Design review of an antibody Fv against NusB

The starting design was an antibody Fv seated across helices and loops of NusB, a transcription antitermination protein from Bacillales. All structures and binding effects described here were computed, and none was measured.

Target sequence: MNRRWARIRAVQALYQVEMTGIEWKLALQSSLDDEEEADDYLYDVIPGVLEVQQAIDAQIAEQLEHWTLERVGNVDRAVMRLAVYEMQHREDIPVNVALNEAINTAKAFGGNEAGKFVNGVLSNLRNEQKWGAKSEYDSGDH

Starting design: VH: EVTLKESGPALVKPTQTLTLTCTFSGFSEEDYVLRFGWIRQPPGKALEWLANIDSNDGKRYNPSLKNRLTISKDTSKNQVVLTMTNMDPVDTATYYCARKRPLYFDVWGQGTMVTVSS VL: DIQMTQSPSSLSASVGDRVTITCLASEDLRGNLAWYQQKPGKAPKLLIYAANQLESGVPSRFSGSGSGTDYTLTISSLQPEDFATYYCQQAYDWTFTFGGGTKVEIK

Backbone model:
């Protein structure tokens, strides 16, 4: 599966889990088109976000000036959670790639305004953290 | 239920190469992401991480031991292999393999004792 | 490398006591800290991940807290099976670093 499509499927599944409480693998299966097969990326990032969601949410919330995380749109929240997971928990994904792909994913679901919102939050988060030796790890898959 | 078992125990002489095999089983269809690490513990001392292998064969080594370590995975045999060159008596320890989540180890093998002596 | 300092190195306690173990990191871990329990002759067992998330099957008397560089494992009412050595662990810099351990012994 193309990684950009995989990010879209991850956001769809994470959104469904949050809105309905269904098990994440069921949410993933319902998000796949006919003939699509989930890859290792999807089997990692969906449960991975859920496992560390509280720590991720705290970091996102630190970057919100006029919003609580609960008031952020549900899709935008899922996009940002996935991006922070990629930045902090995916050794193989460069931080700037995670940021740029999050903006594109947000635009795919909510248009330019969602992209601008996500960019504003995640750019601040990127700039405030020390990012370790990700540059030494190269899978070529983004 | 996921299980991991290290080969051994082993007795090696100084300067020899240690090879340890971890056999894993009990993975379900939900466990498609197969990541592993090796950790050692000298008698009476703290845990020390050695190496990881990711599901895409990405590898990372403890920087202080990087020149001596090689990790590999053969999923067709359900095995993870650690090789450590130029063994020394200070390398005497219990060696563990473990299933790796991105930032922690959730399932551990029982461990195997490796003794390095003349 | 991120250094982990665990304290105390050992403690003696009675069944029913509240036990607190601390772990200090040389850098901000952003809540990415794990705690393990190890009994003599046995492999470590994961208790807590992401600072405060209880691993499945771990008794609720165990809890984790902290942020930034300061983290704490608490056992609210010590049981006979809890006499063990406890380790904290980080991997925020993609290297895995354990604390020196805290041995909890029967008083």
């Amino acid at each position: 599966m193309n990684r950009r499509w995989a990010r879209i499927r991850a956001v769809q599944a994470l959104y469904q889990v949050e809105m309905t409480g269904i098990e994440w693998k069921l949410a993933l299966q319902s998000s796949l088109d006919d003939e699509e097969e989930a890859d290792d990326y999807l089997y990692d990032v969906i449960p991975g976000v859920l496992e560390v969601q509280q720590a991720i949410d705290a970091q996102i919330a630190e970057q919100l000036e006029h919003w609580t995380l609960e008031r952020v749109g549900n899709v935008d929240r899922a996009v940002m959670r996935l991006a922070v997971y990629e930045m902090q928990h995916r050794e193989d994904i460069p931080v700037n790639v995670a940021l740029n792909e999050a903006i594109n994913t947000a635009k795919a679901f909510g248009g330019n305004e969602a992209g601008k919102f996500v960019n504003g939050v995640l750019s601040n988060l990127r700039n405030e953290q020390k990012w370790g030796a990700k540059s030494e790890y190269d899978s070529g898959d983004h | 239920e996921v299980t991991l078992k290290e080969s051994g125990p082993a007795l090696v002489k100084p300067t020899q190469t240690l090879t340890l095999t971890c056999t894993f089983s009990g993975f379900s269809e939900e466990d498609y992401v197969l990541r592993f690490g090796w950790i050692r513990q000298p008698p009476g001392k703290a845990l020390e991480w050695l190496a990881n292998i990711d599901s895409n064969d990405g590898k990372r080594y403890n920087p202080s031991l990087k020149n001596r370590l090689t990790i590999s995975k053969d999923t067709s045999k359900n095995q993870v292999v650690l090789t450590m060159t130029n063994m020394d008596p200070v390398d005497t320890a219990t060696y563990y393999c473990a299933r790796k989540r991105p930032l922690y180890f959730d399932v551990w093998g029982q461990g195997t004792m490796v003794t390095v002596s003349s | 490398d991120i250094q982990m300092t665990q304290s105390p190195s050992s403690l003696s306690a009675s069944v029913g006591d509240r036990v607190t173990i601390t772990c200090l990191a040389s850098e901000d871990l952003r809540g990415n800290l794990a705690w393990y329990q190890q009994k003599p002759g046995k492999a470590p067992k994961l208790l807590i991940y992401a600072a405060n998330q209880l691993e499945s099957g771990v008794p609720s008397r165990f809890s984790g807290s902290g942020s930034g560089t300061d983290y704490t494992l608490t056992i609210s009412s010590l049981q006979p099976e809890d006499f063990a050595t406890y380790y904290c662990q980080q991997a925020y810099d993609w290297t895995f670093t354990f604390g020196g351990g805290t041995k909890v012994e029967i008083k």

Binder residues carry H: or L: for the heavy or light chain, target residues have no prefix, and numbering is sequential along each chain. H:R35 and H:R60 formed salt bridges with D44 and E91, while the third heavy loop rested on the target's H89. L:E27 paired with K130, and L:Q53 hydrogen-bonded to Q54.

The first mutant combined H:Y32R and L:W94L. The tyrosine had leaned on Y43, and the tryptophan had covered Q88 through E91. Together, the replacements improved predicted affinity, and the mutant became the running best. In a shifted pose, H:R32 kept Y43 and added a salt bridge to D40, while L:L94 met Q88 and W131. The new charge pair may have helped, though neither replacement was tested alone.

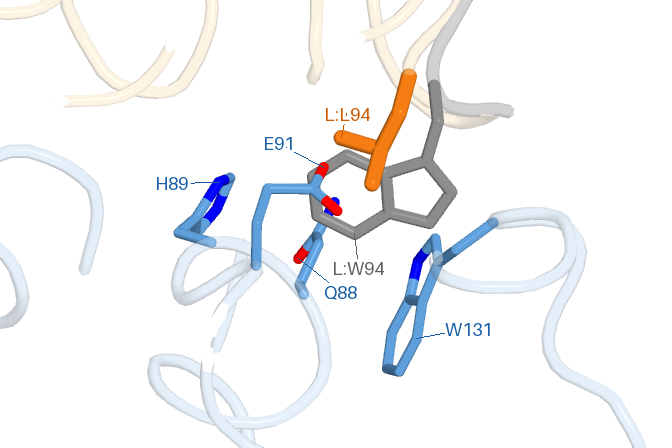
L:W94L near Q88, H89, E91 and W131, with the old binder overlaid on the new pose, the old side chain gray, the new one orange and target residues blue. Here and below, any dashes link polar atoms that lie close in one sampled model; the description keeps to bonds found in a majority of the models.

H:N56H and L:R30N replaced an asparagine hydrogen-bonded to D92 and an arginine that touched Q59 and paired with E62. With these made, the binder was predicted to bind worse. H:H56 met D92 without the hydrogen bond, and L:N30 reached only A58. The shorter light-chain residue perhaps left too much of that helix uncovered.

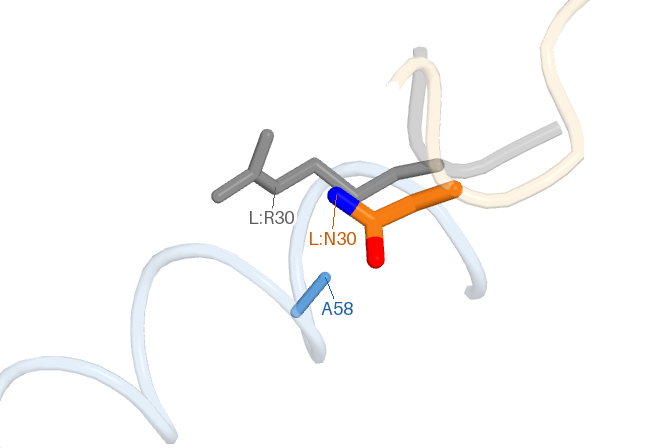
L:R30N beside A58, with the old binder overlaid on the new pose.

H:R35N and H:R101K changed arginines salt-bridged to D44 and E51, respectively. In this mutant, modelled recognition was far poorer than in the running best. No reliable pose emerged, so losing the charge facing D44 was only a possible cause.

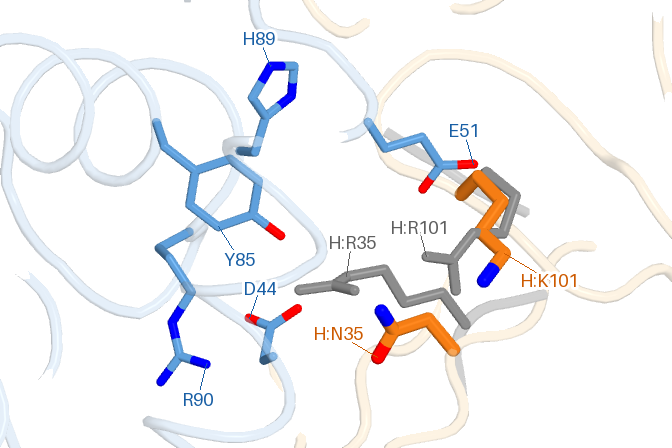
H:R35N and H:R101K with D44, E51, Y85, H89 and R90.

H:N56Y and H:R60M altered the partner of D92 and an arginine that engaged E91 and the W131 backbone. This sequence was computed to bind much more loosely. H:Y56 lay against R90 and D92, and H:M60 against E91 and A133, but the polar bonds were gone. Neutral methionine probably suited the acidic loop poorly, especially with H:D54 also near E91.

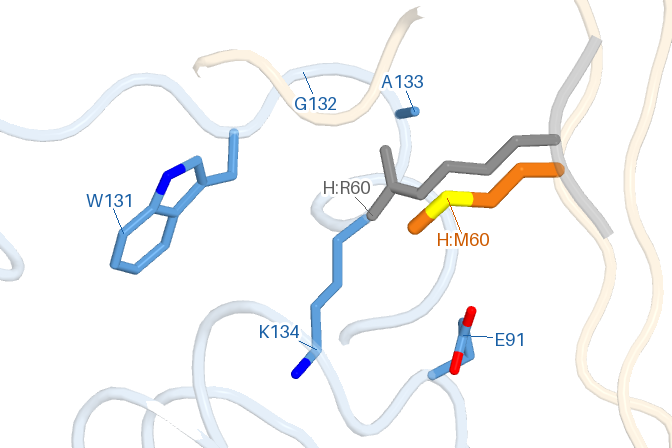
H:R60M with E91, W131, A133 and K134.

H:R60L replaced the same arginine, alongside L:E55Q at a position without lasting target contact. Recognition was predicted to deteriorate. H:L60 touched A133 and Y137 instead of E91, and L:Q55 stayed out of contact, again suggesting that E91 needed a positive partner.

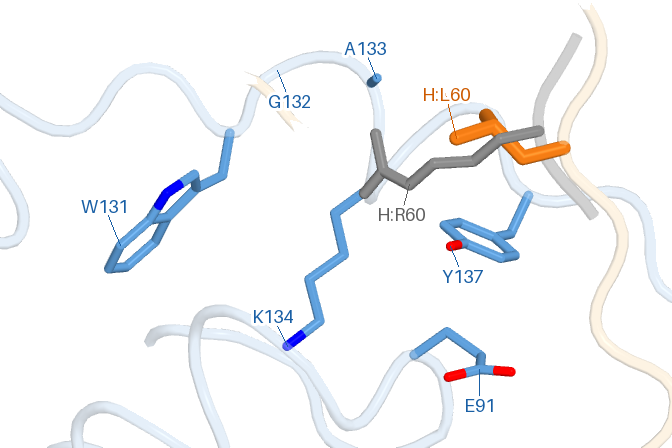
H:R60L with E91, W131, A133 and Y137.

H:R32N and L:D93Q changed the arginine holding D40 and Y43 and an aspartate resting against K130. Introduced into the binder, they severely compromised predicted affinity. The complex could not be placed with confidence, leaving no contacts to explain the result. The loss of a long, positive side chain near D40 was one plausible reason.

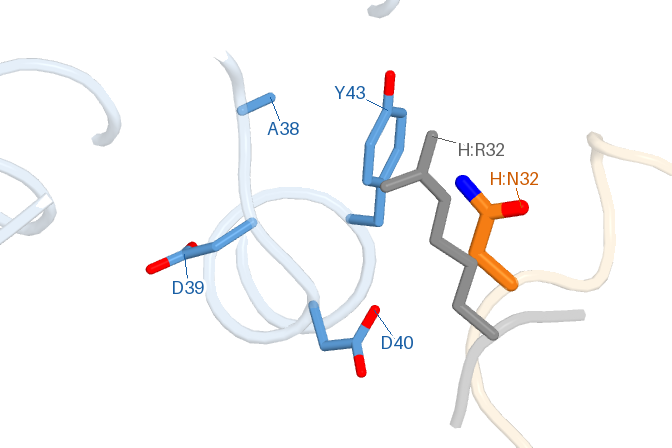
H:R32N with A38, D39, D40 and Y43.

H:G58A and H:Y104R replaced a glycine that grazed E91 and a tyrosine hydrogen-bonded to E51. With both made, the binder was expected to bind better, and it became the running best. H:A58 settled against E91, H:P102 gained Y85, and H:R104 took over the E51 salt bridge from H:R101. The added methyl group, the rearranged charge pair, or both could have been responsible.

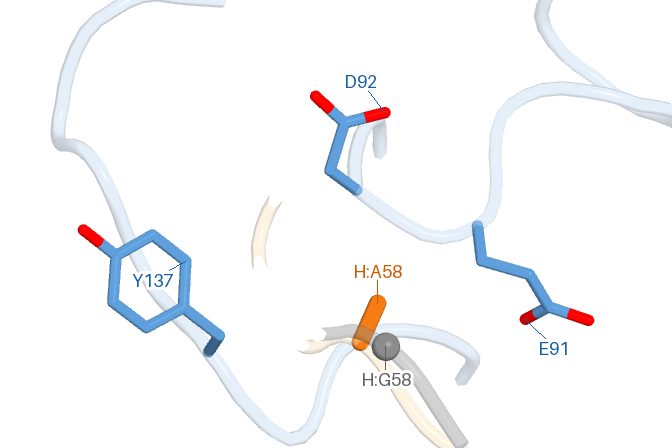
H:G58A with E91, D92 and Y137.

H:L103M and L:G31L changed a leucine lying against V52 and H89 and a glycine that only brushed A55. Modelled recognition improved over the running best, and both were carried forward. H:M103 kept only V52, whereas L:L31 spread across Q54, A55 and A58, and neighbouring L:N32 gained a hydrogen bond to Q59. Covering the small helix alanines with a hydrophobic side chain seemed a likely benefit, although it was not isolated.

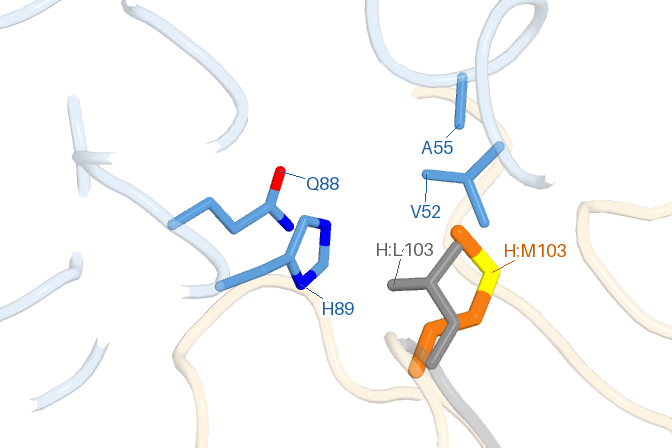
H:L103M with V52, A55, Q88 and H89.

H:S55R and H:N56L replaced residues that both hydrogen-bonded to D92. The sequence was predicted to bind with essentially unchanged tightness and was not kept. H:R55 formed a salt bridge with D92 but approached the target's R3 and R90, while H:L56 merely touched D92. Repulsion and lost hydrogen bonds may have cancelled the new attraction.

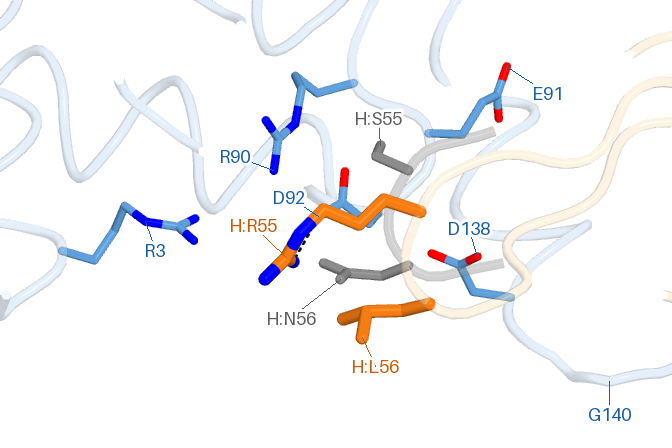
H:S55R and H:N56L with R3, R90, E91 and D92.

H:R32K and L:D28N changed the arginine at D40 and Y43 and an aspartate close to the like-charged E62. Recognition was expected to continue about unaltered, so the running best stood. H:K32 kept both neighbours without the salt bridge, and L:N28 hydrogen-bonded to E62. Either lysine was an adequate substitute or a loss and a gain balanced.

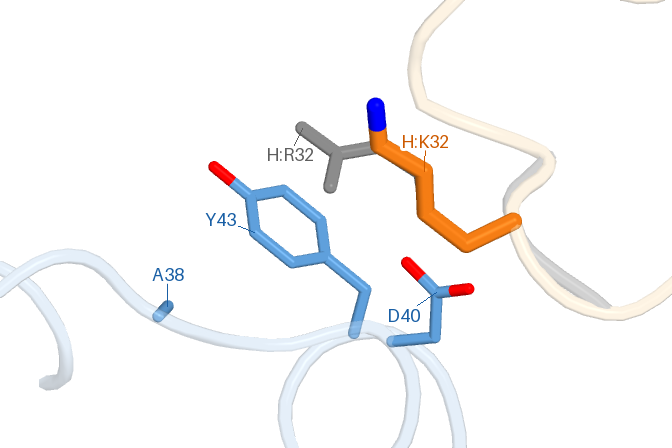
H:R32K with A38, D40 and Y43.

H:D54S and L:R30Y replaced an aspartate against E91 and the arginine spanning Q59 and E62. Computed affinity was roughly conserved, and neither was adopted. H:S54 still touched E91, while L:Y30 lay along A58, Q59 and E62. The ring's broad contact possibly made up for the missing salt bridge.

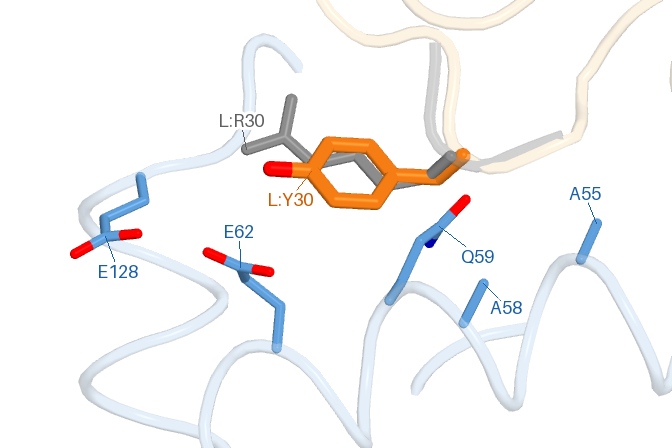
L:R30Y with A58, Q59 and E62.

H:E30Q and L:R30H changed the salt-bridge partners of K25 and E62. The binder was predicted to bind about equally well, leaving the running best in place. H:Q30 stayed against K25, and L:H30 touched A58 and Q59 while hydrogen-bonding to E62. These charges appeared dispensable when contact was maintained.

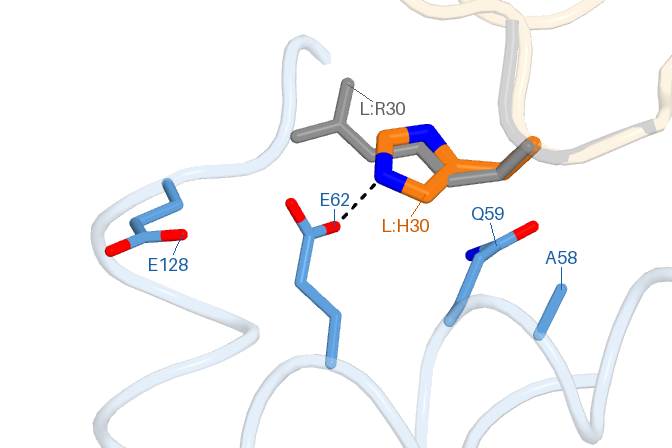
L:R30H with A58, Q59, E62 and E128.

H:S55Y and L:A91V replaced the serine bonded to D92 and an alanine at the fringe of Q88. Modelled recognition about equalled that of the running best, which was retained. H:Y55 reached D40 and D44 and hydrogen-bonded to R90, while L:V91 still hardly met Q88. Losing the D92 bond, and some contact by H:R32 and H:R35, may have offset the gains.

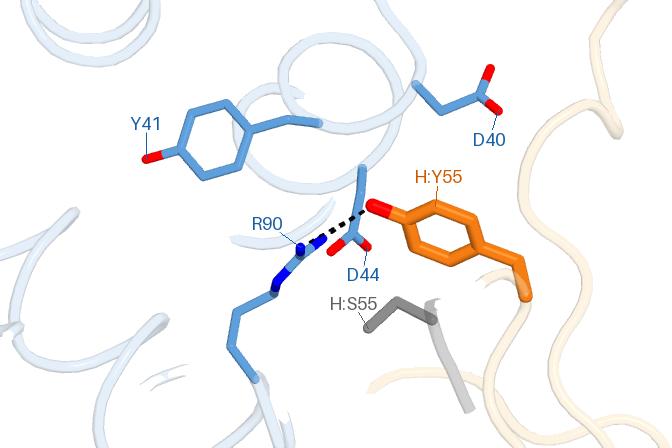
H:S55Y with D40, Y41, D44 and R90, the old binder overlaid on the new pose.

H:S55Y was also paired with L:L94G, which removed the leucine touching Q88 and W131. This sequence bound with about the same predicted tightness and was not kept. The tyrosine repeated its contacts, and L:G94 only skimmed K130 and W131, suggesting that the leucine was not essential in this setting.

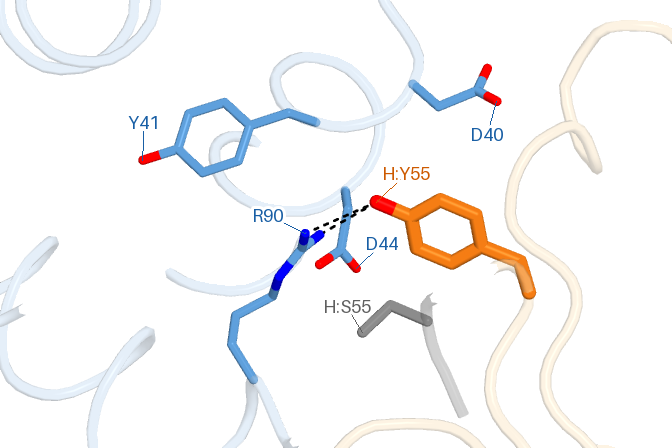
H:S55Y among D40, Y41, D44 and R90, with the old binder superposed on this mutant's pose.

The overall best design carried H:Y32R, H:G58A, H:L103M, H:Y104R, L:G31L and L:W94L. It was predicted to bind far better than the starting design, with a confidently modelled interface.

Final design: VH: EVTLKESGPALVKPTQTLTLTCTFSGFSEEDRVLRFGWIRQPPGKALEWLANIDSNDAKRYNPSLKNRLTISKDTSKNQVVLTMTNMDPVDTATYYCARKRPMRFDVWGQGTMVTVSS VL: DIQMTQSPSSLSASVGDRVTITCLASEDLRLNLAWYQQKPGKAPKLLIYAANQLESGVPSRFSGSGSGTDYTLTISSLQPEDFATYYCQQAYDLTFTFGGGTKVEIK

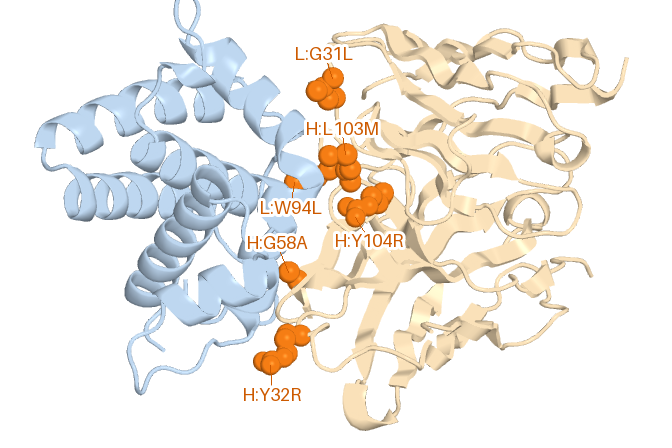
The final complex, with the target pale blue, the binder pale orange and side chains that differ from the start as orange spheres.

The predictions favored long, positive side chains facing the target's acids: H:R32 at D40, H:R35 at D44, H:R60 at E91 and H:R104 at E51. They also favored nonpolar contact from H:A58 at E91 and D92, H:M103 at V52, and L:L31 over A55 and A58. Because replacements came in pairs, these individual roles remained inferences.

At L:30, arginine, tyrosine and histidine, which all reached Q59, appeared acceptable, and bulk at H:55 brought no evident advantage. The changes to avoid were neutral replacements at H:32, H:35 and H:60, since every mutant that removed one of those charges lost predicted affinity.